# Design review: a nanobody against a Treponema DUF4160 domain

The target was a DUF4160 domain-containing protein from Treponema.

Target sequence: MKLPKYYDFKVCGYYLYFTAKCIIEAFHVHASDSKLTEEGAAKFFVKENGGTEIQKKGVLSQKELKIIQKFIKENYKEMYKKWSALSDSGFFTGK

Starting nanobody, numbered sequentially along the chain: EVQLVESGGGLVQAGGSLRLSCVASGITSSDSIMAWYRQPPGNERDWVATIFEGITSYADSVKGRFTVSRDNAKNTLYLQMNSLEPEDTATYYCWDSSKKIWGQGTLVTVSS

Computed backbone of the complex, before any changes:
Amino acid sequence: MKLPKYYDFKVCGYYLYFTAKCIIEAFHVHASDSKLTEEGAAKFFVKENGGTEIQKKGVLSQKELKIIQKFIKENYKEMYKKWSALSDSGFFTGK
Amino acid sequence: EVQLVESGGGLVQAGGSLRLSCVASGITSSDSIMAWYRQPPGNERDWVATIFEGITSYADSVKGRFTVSRDNAKNTLYLQMNSLEPEDTATYYCWDSSKKIWGQGTLVTVSS
């Protein structure tokens, strides 16, 4: 099954994508290489203000994580539109 | 009004090099992603390279051969293309995420 990507390009060497199979999971972003493997992927929950909470660092360095968080902060409204086309869940509320 | 204007395309032999430029007329944000895409004849537009906050990313097909860079003082995005192959023949487009605009493109033809 293809995982839905937010963009056709990479940010900081990683694709940003999501999984829509979890009914209750809040708006999130995975960051992974071209193989899109879950094991090494980072995962970010996205808050209503565009801030993120890192659930999983994967193989990403602290510098890479910060750069991706900045990208999400600047683009989350567009990413949310793509998310909401496939999921009924909203923004992460801190729980 | 913001426009992107690509230049530097042309005819080149396989193994050769070209440098493409994309000049933004107007204020660009250091926060934006800028990217190069290419459209081979008769095909869809494909992503080539991205730069965000000085960090570059590349499509697998061009990694090691192409280098994207950005000169914020000149509002210019560059694509240095080395070791060109006939498969690199395409119209190359510049793209800016903050303005969601494309340039008109510059044609690169690589002959064997």
């Amino acid at each position: 099954m293809k995982l839905p990507k937010y963009y056709d390009f990479k940010v900081c060497g990683y694709y940003l994508y999501f999984t829509a199979k979890c009914i209750i999971e809040a708006f999130h972003v995975h960051a992974s290489d071209s193989k899109l493997t879950e094991e090494g992927a980072a995962k970010f929950f996205v808050k209503e203000n565009g801030g993120t909470e890192i659930q999983k660092k994967g193989v990403l360095s602290q510098k890479e994580l910060k750069i991706i968080q900045k990208f999400i902060k600047e683009n989350y409204k567009e990413m949310y539109k793509k998310w909401s086309a496939l999921s009924d869940s909203g923004f992460f509320t801190g729980k | 009004e913001v426009q992107l204007v690509e230049s530097g395309g042309g005819l080149v032999q396989a193994g050769g090099s070209l440098r493409l430029s994309c000049v933004a007329s107007g204020i660009t944000s250091s926060d934006s992603i800028m990217a190069w895409y290419r459209q081979p004849p008769g095909n869809e537009r494909d992503w080539v390279a991205t730069i965000f906050e000085g960090i570059t990313s590349y499509a697998d097909s061009v990694k090691g051969r192409f280098t994207v860079s950005r000169d914020n003082a000149k509002n210019t995005l560059y694509l240095q293309m080395n070791s060109l192959e006939p498969e690199d023949t395409a119209t190359y487009y510049c793209w800016d995420s903050s303005k969601k605009i494309w340039g008109q493109g510059t044609l690169v033809t690589v002959s064997s």

Every structure and outcome here reflects a computer prediction, and none was measured in a lab.

## CDR1, CDR2 and the target's helical face

Step 1 paired T28→I, at a CDR1 position with no stable contact, with I55→V in CDR2, where isoleucine had packed against target C12 and I67. Predicted binding was enhanced, and this design became the parent. I28 made no lasting contact, and V55 kept only C12. Binder T50 now packed on target F9 and hydrogen-bonded to the K10 backbone. The smaller valine may have let CDR2 settle closer, but neither mutation was tested alone.

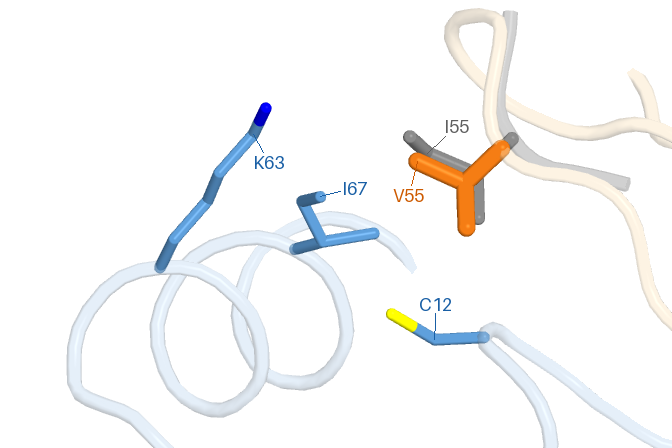
I55→V, with the old side chain in gray, the new one in orange, and target C12, K63 and I67 in blue. Only one of the repeated predictions is pictured each time, with dashes for its possible hydrogen bonds; the text goes by what most predictions agree on, which may be fewer bonds.

Step 2 combined F52→N, E53→D and K100→Y. F52 had rested on target V11, I67 and F71, while E53 and CDR3's K100 formed salt bridges with target K70 and E78, respectively. Predicted affinity fell sharply, and the parent was kept. No reliable pose emerged. A polar residue facing the hydrophobic patch or a lost charge pair could have been responsible.

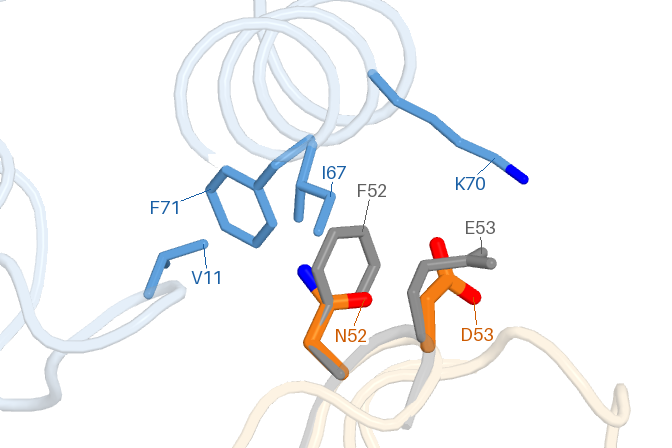
F52→N and E53→D, overlaid on the parent's pose near target V11, I67, K70 and F71.

Step 3 made I33→L, F52→R and S57→N. I33 had touched target F9 and F71, and F52 its hydrophobic patch. S57 had packed on target K10 and hydrogen-bonded to the backbone of C12 and G13. The modeled complex was strongly destabilized, and the mutations were dropped. The binder could not be placed with confidence. Arginine plausibly suited neither the patch nor nearby target K70, though the other mutations may have contributed.

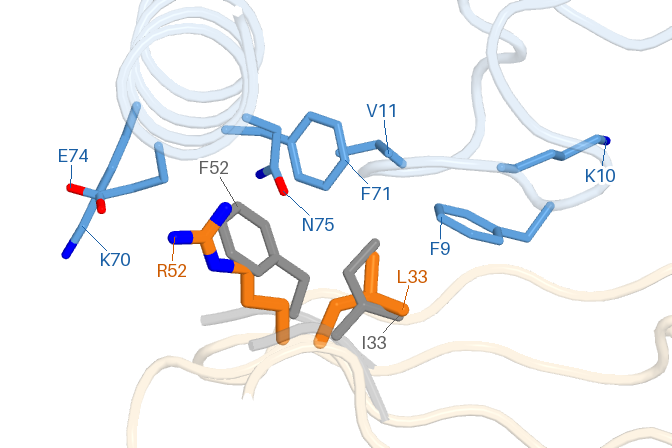
F52→R and I33→L, overlaid on the parent's pose near target F9, V11, K70 and F71.

Step 4 introduced D31→N and E53→L. Both acidic residues had packed against the target and formed salt bridges with its K70, and D31 lay against the like-charged target E74. The outcome was a predicted gain in binding, and both mutations were carried forward. N31 packed on target E74 and L53 on K70. Relief of repulsion, or leucine's fit along the lysine's hydrocarbon stem, may have outweighed the lost salt bridges.

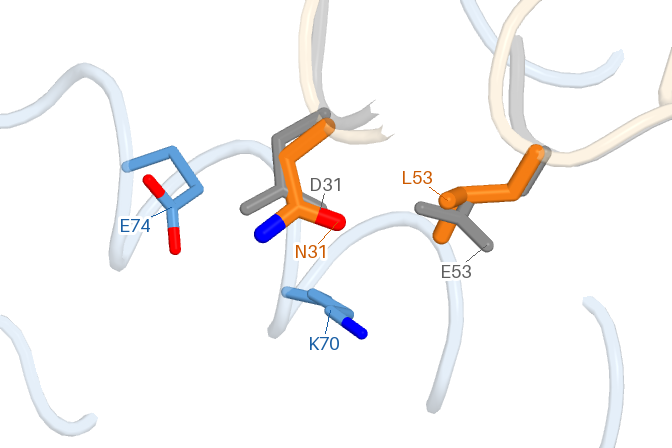
D31→N and E53→L beside target K70 and E74.

## The hydrophobic patch and the K10–G13 loop

Step 5 tried F52→M, replacing the ring that lay on target I67, K70 and F71. Against the parent, the predicted result was a wash, so F52 stayed. Methionine reached the same residues. Binder I33 and L53 picked up target V11 and I67, respectively, while N31 left target E74. A sizable nonpolar side chain apparently sufficed without being aromatic.

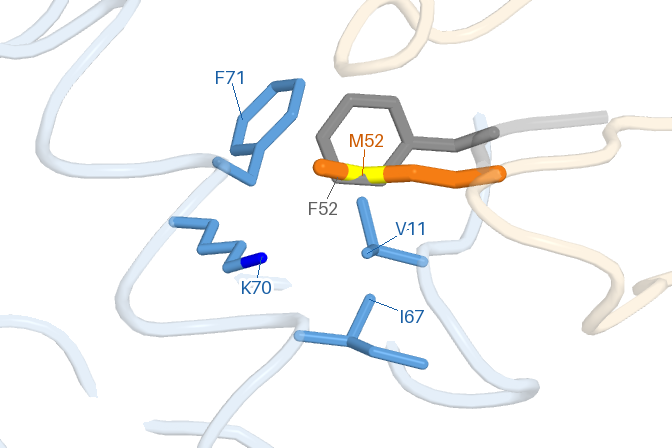
F52→M among target V11, I67, K70 and F71.

Step 6 made V55→L, where valine had touched target C12. Introducing it decreased predicted affinity, and valine was retained. Leucine added target I67 and binder F52 reached target V11, but binder S57 lost its hydrogen bond to the C12 backbone. The longer side chain may have gained its packing by nudging CDR2 out of register.

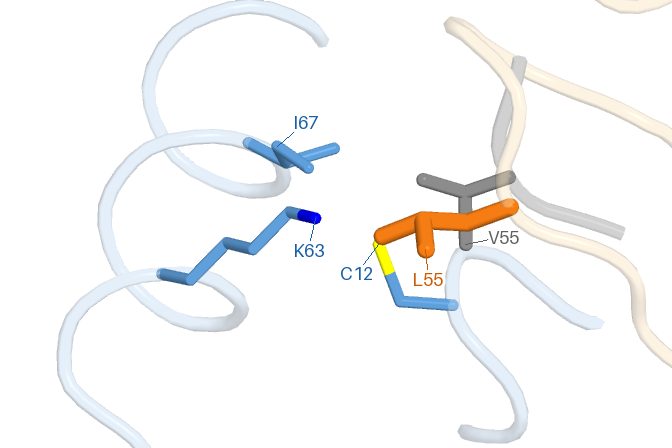
V55→L near target C12, K63 and I67.

Step 7 examined F52→S, again at the contact with target I67, K70 and F71. Predicted binding was greatly diminished, and the parent stood. Serine only grazed I67, and despite some new neighboring contacts, binder I33 and T50 both lost target F9. Set beside methionine, this suggested that the patch needed nonpolar bulk.

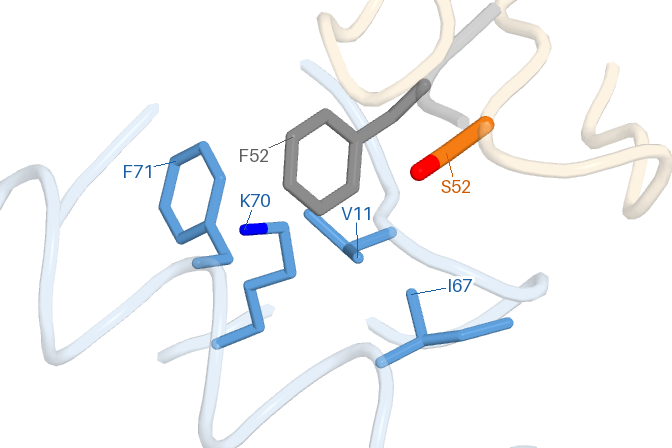
F52→S facing target V11, I67, K70 and F71.

Step 8 joined T50→W with F52→W. T50 had packed on target F9 and bonded to the K10 backbone, while F52 covered the patch. Computed affinity dropped steeply, and neither mutation was kept. No dependable pose was found, perhaps because there was too little room for one or both indole rings.

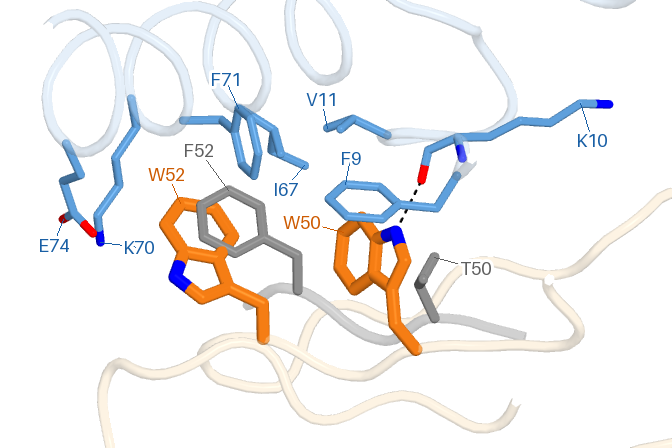
F52→W and T50→W near target F9, K10, I67 and F71.

Step 9 made T50→I, F52→V and S57→V, altering the contacts with target F9 and K10, the patch, and the C12–G13 backbone. When modeled, the complex was severely destabilized, so the parent remained. Its arrangement was uncertain. Likely costs included both lost hydroxyls and a valine too short to cover the patch.

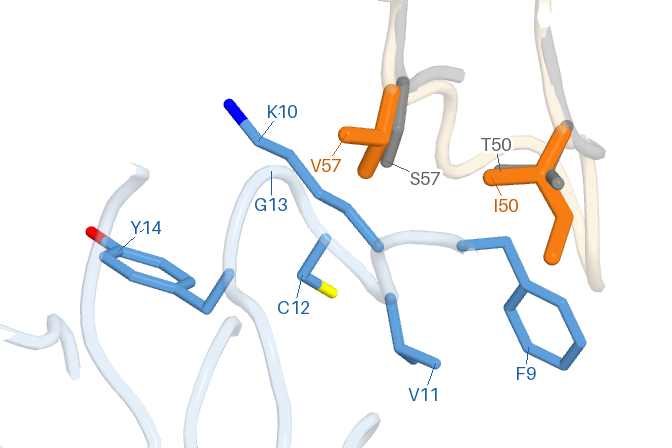
S57→V and T50→I, overlaid on the parent's pose along target F9 to Y14.

Step 10 tested S57→N alone, at the serine that touched target K10 and bonded to the C12 and G13 backbone. The outcome was a large predicted loss of binding, and serine stayed. No trustworthy pose remained. Asparagine can also form hydrogen bonds, so size and geometry probably mattered as well as polarity.

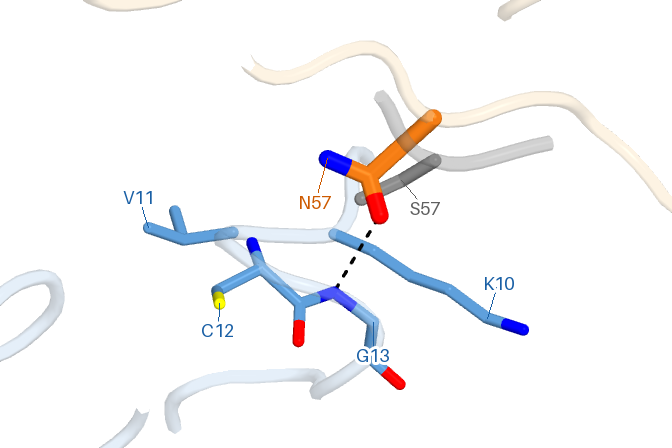
S57→N beside target K10, V11, C12 and G13.

Step 11 made T56→P at a CDR2 position without a persistent target contact. The predicted result was a gain, giving a new parent. Proline made no steady contact either, and binder N31 eased off target E74, so contacts did not explain the result. Proline may have stiffened the backbone next to S57 in a useful shape.

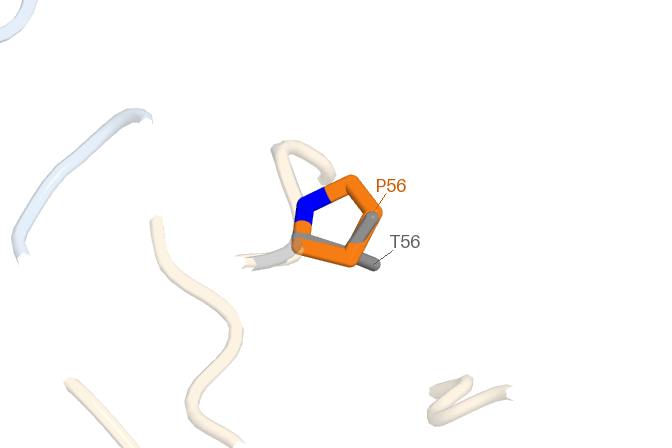
T56→P, with no target residue near enough to show.

## Around target F9 and the interface rim

Step 12 combined N31→D and I33→V. N31 had only brushed target K70 and E74, while I33 packed on target F9 and F71. Introducing the pair left predicted affinity essentially unchanged, and it was not adopted. V33 kept both contacts, and D31 bridged to K70 but sat near the acidic E74. Binder T50 lost target F9 and K10. Gains and losses may have canceled.

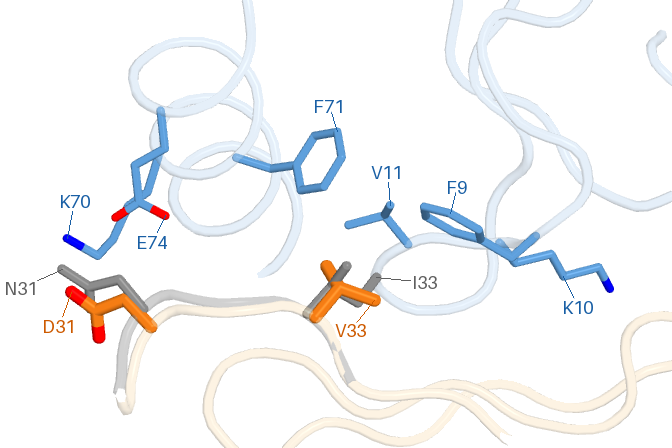
I33→V and N31→D near target F9, K70, F71 and E74.

Step 13 examined S57→L with W95→Y. S57 had gripped the target's K10–G13 loop, and W95 in CDR3 had packed on target F9. Predicted binding was much diminished, and the parent was retained. The binder took a different pose, with L57 on target I67 and Y95 only skimming F9 and F71. Losing the serine's hydrogen bonds, the larger ring, or both probably released the original arrangement.

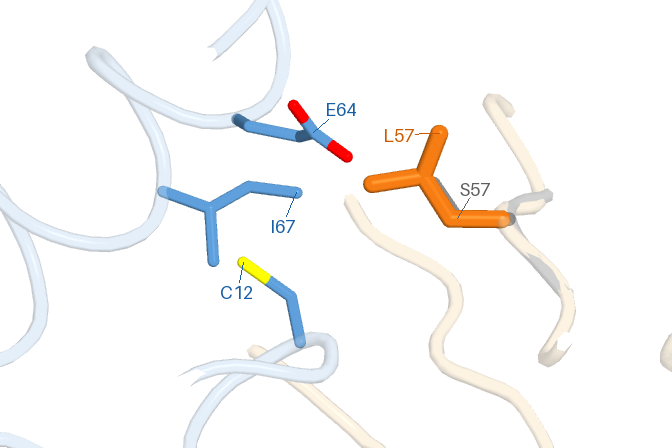
S57→L, with the parent overlaid on the new pose near target C12, E64 and I67.

Step 14 paired F52→E, at target I67, K70 and F71, with V55→L, at target C12. Predicted affinity went far down, and both were discarded. No convincing pose formed. V55→L had already been unfavorable alone, and burying a carboxylate against the patch likely added to the cost.

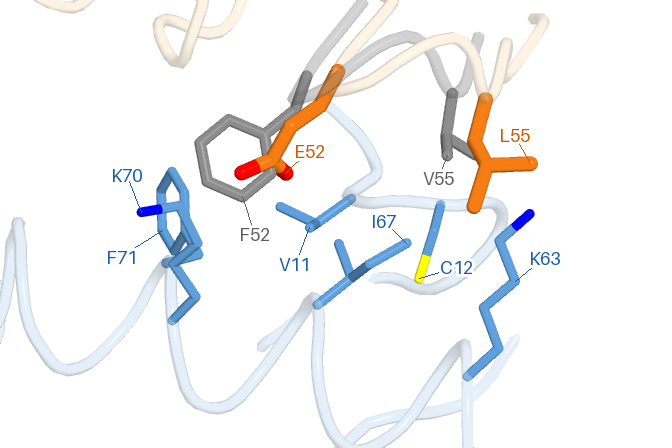
F52→E and V55→L near target C12, I67, K70 and F71.

Step 15 made S57→T and Y58→D. S57 had bonded to the target loop, and Y58 had lightly touched target K10. The modeled complex was destabilized, leaving the parent in place. T57 preserved the backbone bonds and packed on target K10 and G13, while D58 had no stable contact. The retained hydroxyl may explain why this loss was milder than others involving position 57, but its cause could not be assigned to either mutation.

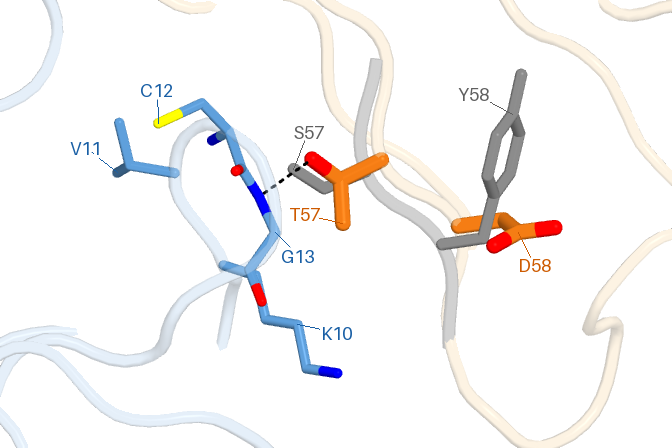
S57→T and Y58→D beside target K10, V11, C12 and G13.

Step 16 tried K99→N in CDR3, where lysine had no regular target contact. The outcome was no real change in predicted binding, and K99 stayed. Asparagine likewise made no steady contact, although binder N31 returned to target E74. The position seemed to lie outside the interface.

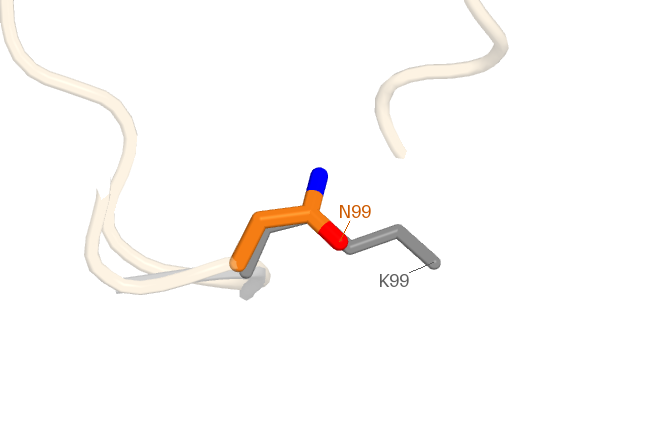
K99→N, with no target residue within drawing range.

Step 17 brought together N31→L, I33→T and Y58→I. N31 had grazed target K70 and E74, I33 had packed on F9 and F71, and Y58 had brushed K10. The predicted result was a gain, and this became the parent. L31 packed on target E74, T33 kept only F9, and I58 had no lasting contact. The hydrogen bond to the target's K10 backbone passed from binder T50 to S57, and binder K63 came near that like-charged lysine. Better packing at 31 or a reseated CDR2 may have helped, but no mutation was isolated.

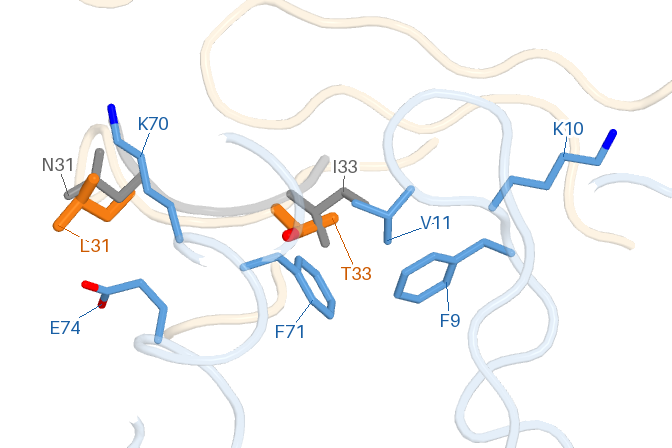
I33→T and N31→L near target F9, K70, F71 and E74.

Step 18 made T50→V, S57→Y and K100→R. These residues had respectively packed on target F9, bonded to the K10, C12 and G13 backbone, and paired with E78. Introducing the mutations greatly decreased predicted affinity, and they were dropped. The pose was unresolved. Tyrosine in the serine's tight site was the likeliest cause, though the other two could not be excluded.

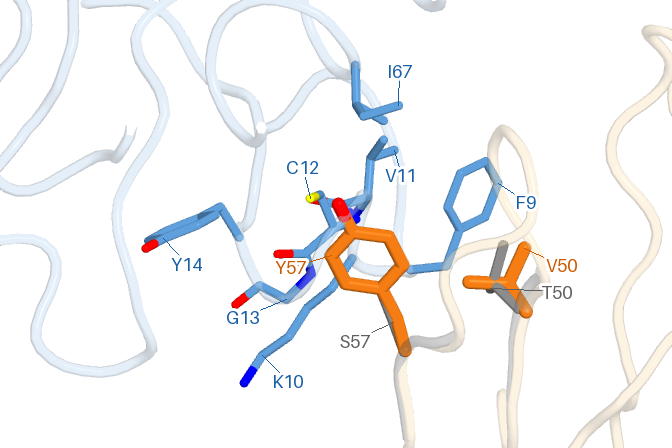
S57→Y and T50→V, overlaid on the parent's pose near target F9, K10, C12 and G13.

Step 19 examined L31→D, where leucine had packed on target E74. Predicted binding was diminished, and leucine was kept. Aspartate placed its negative charge near E74 without the K70 salt bridge seen in step 12, so lost packing and uncompensated repulsion were the probable costs.

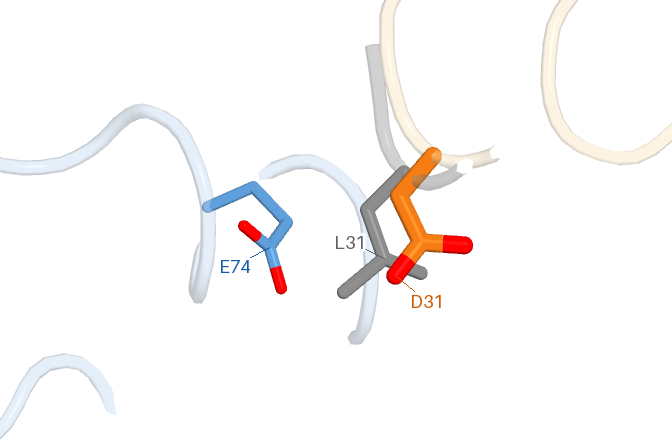
L31→D beside target E74.

## The interface as a whole

The best design came from step 17 and carried T28→I, D31→L, I33→T, E53→L, I55→V, T56→P and Y58→I. Its predicted binding was far better than the starting nanobody's, with moderate confidence in the modeled interface.

Final sequence: EVQLVESGGGLVQAGGSLRLSCVASGIISSLSTMAWYRQPPGNERDWVATIFLGVPSIADSVKGRFTVSRDNAKNTLYLQMNSLEPEDTATYYCWDSSKKIWGQGTLVTVSS

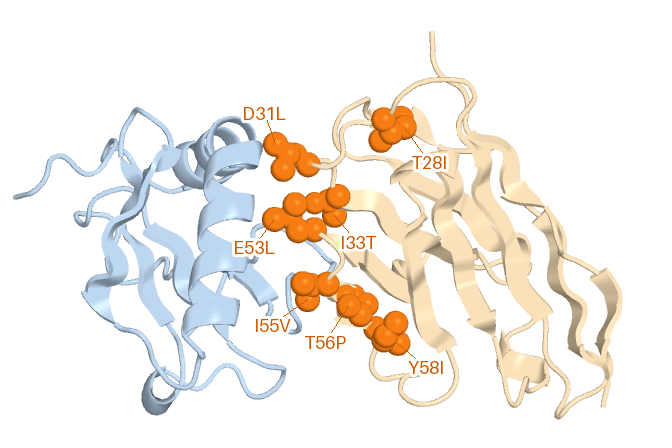
The final complex, with the target in pale blue, the binder in pale orange, and side chains that differ from the start as orange spheres.

The predictions favored two CDR2 anchors. Binder position 52 needed a sizable hydrophobe, phenylalanine or methionine, over target I67, K70 and F71. Position 57 favored serine, whose small size and hydroxyl suited the target backbone at K10, C12 and G13. Around them, the favored designs had valine at 55 against target C12, proline at 56, and leucines at 31 and 53 against target E74 and K70.

Binder T33, W47, T50 and W95 surrounded target F9. Binder Y37, D60 and K100 supplied polar contacts to target D8, K10 and S34, and E78, respectively, though none was tested alone.

The predictions argued against serine at 52, leucine at 55, and an acid at 31 facing target E74. Charged residues at 52 and tryptophans at 50 and 52 also fared badly, though only in combinations. Every design that replaced S57 was predicted to bind worse.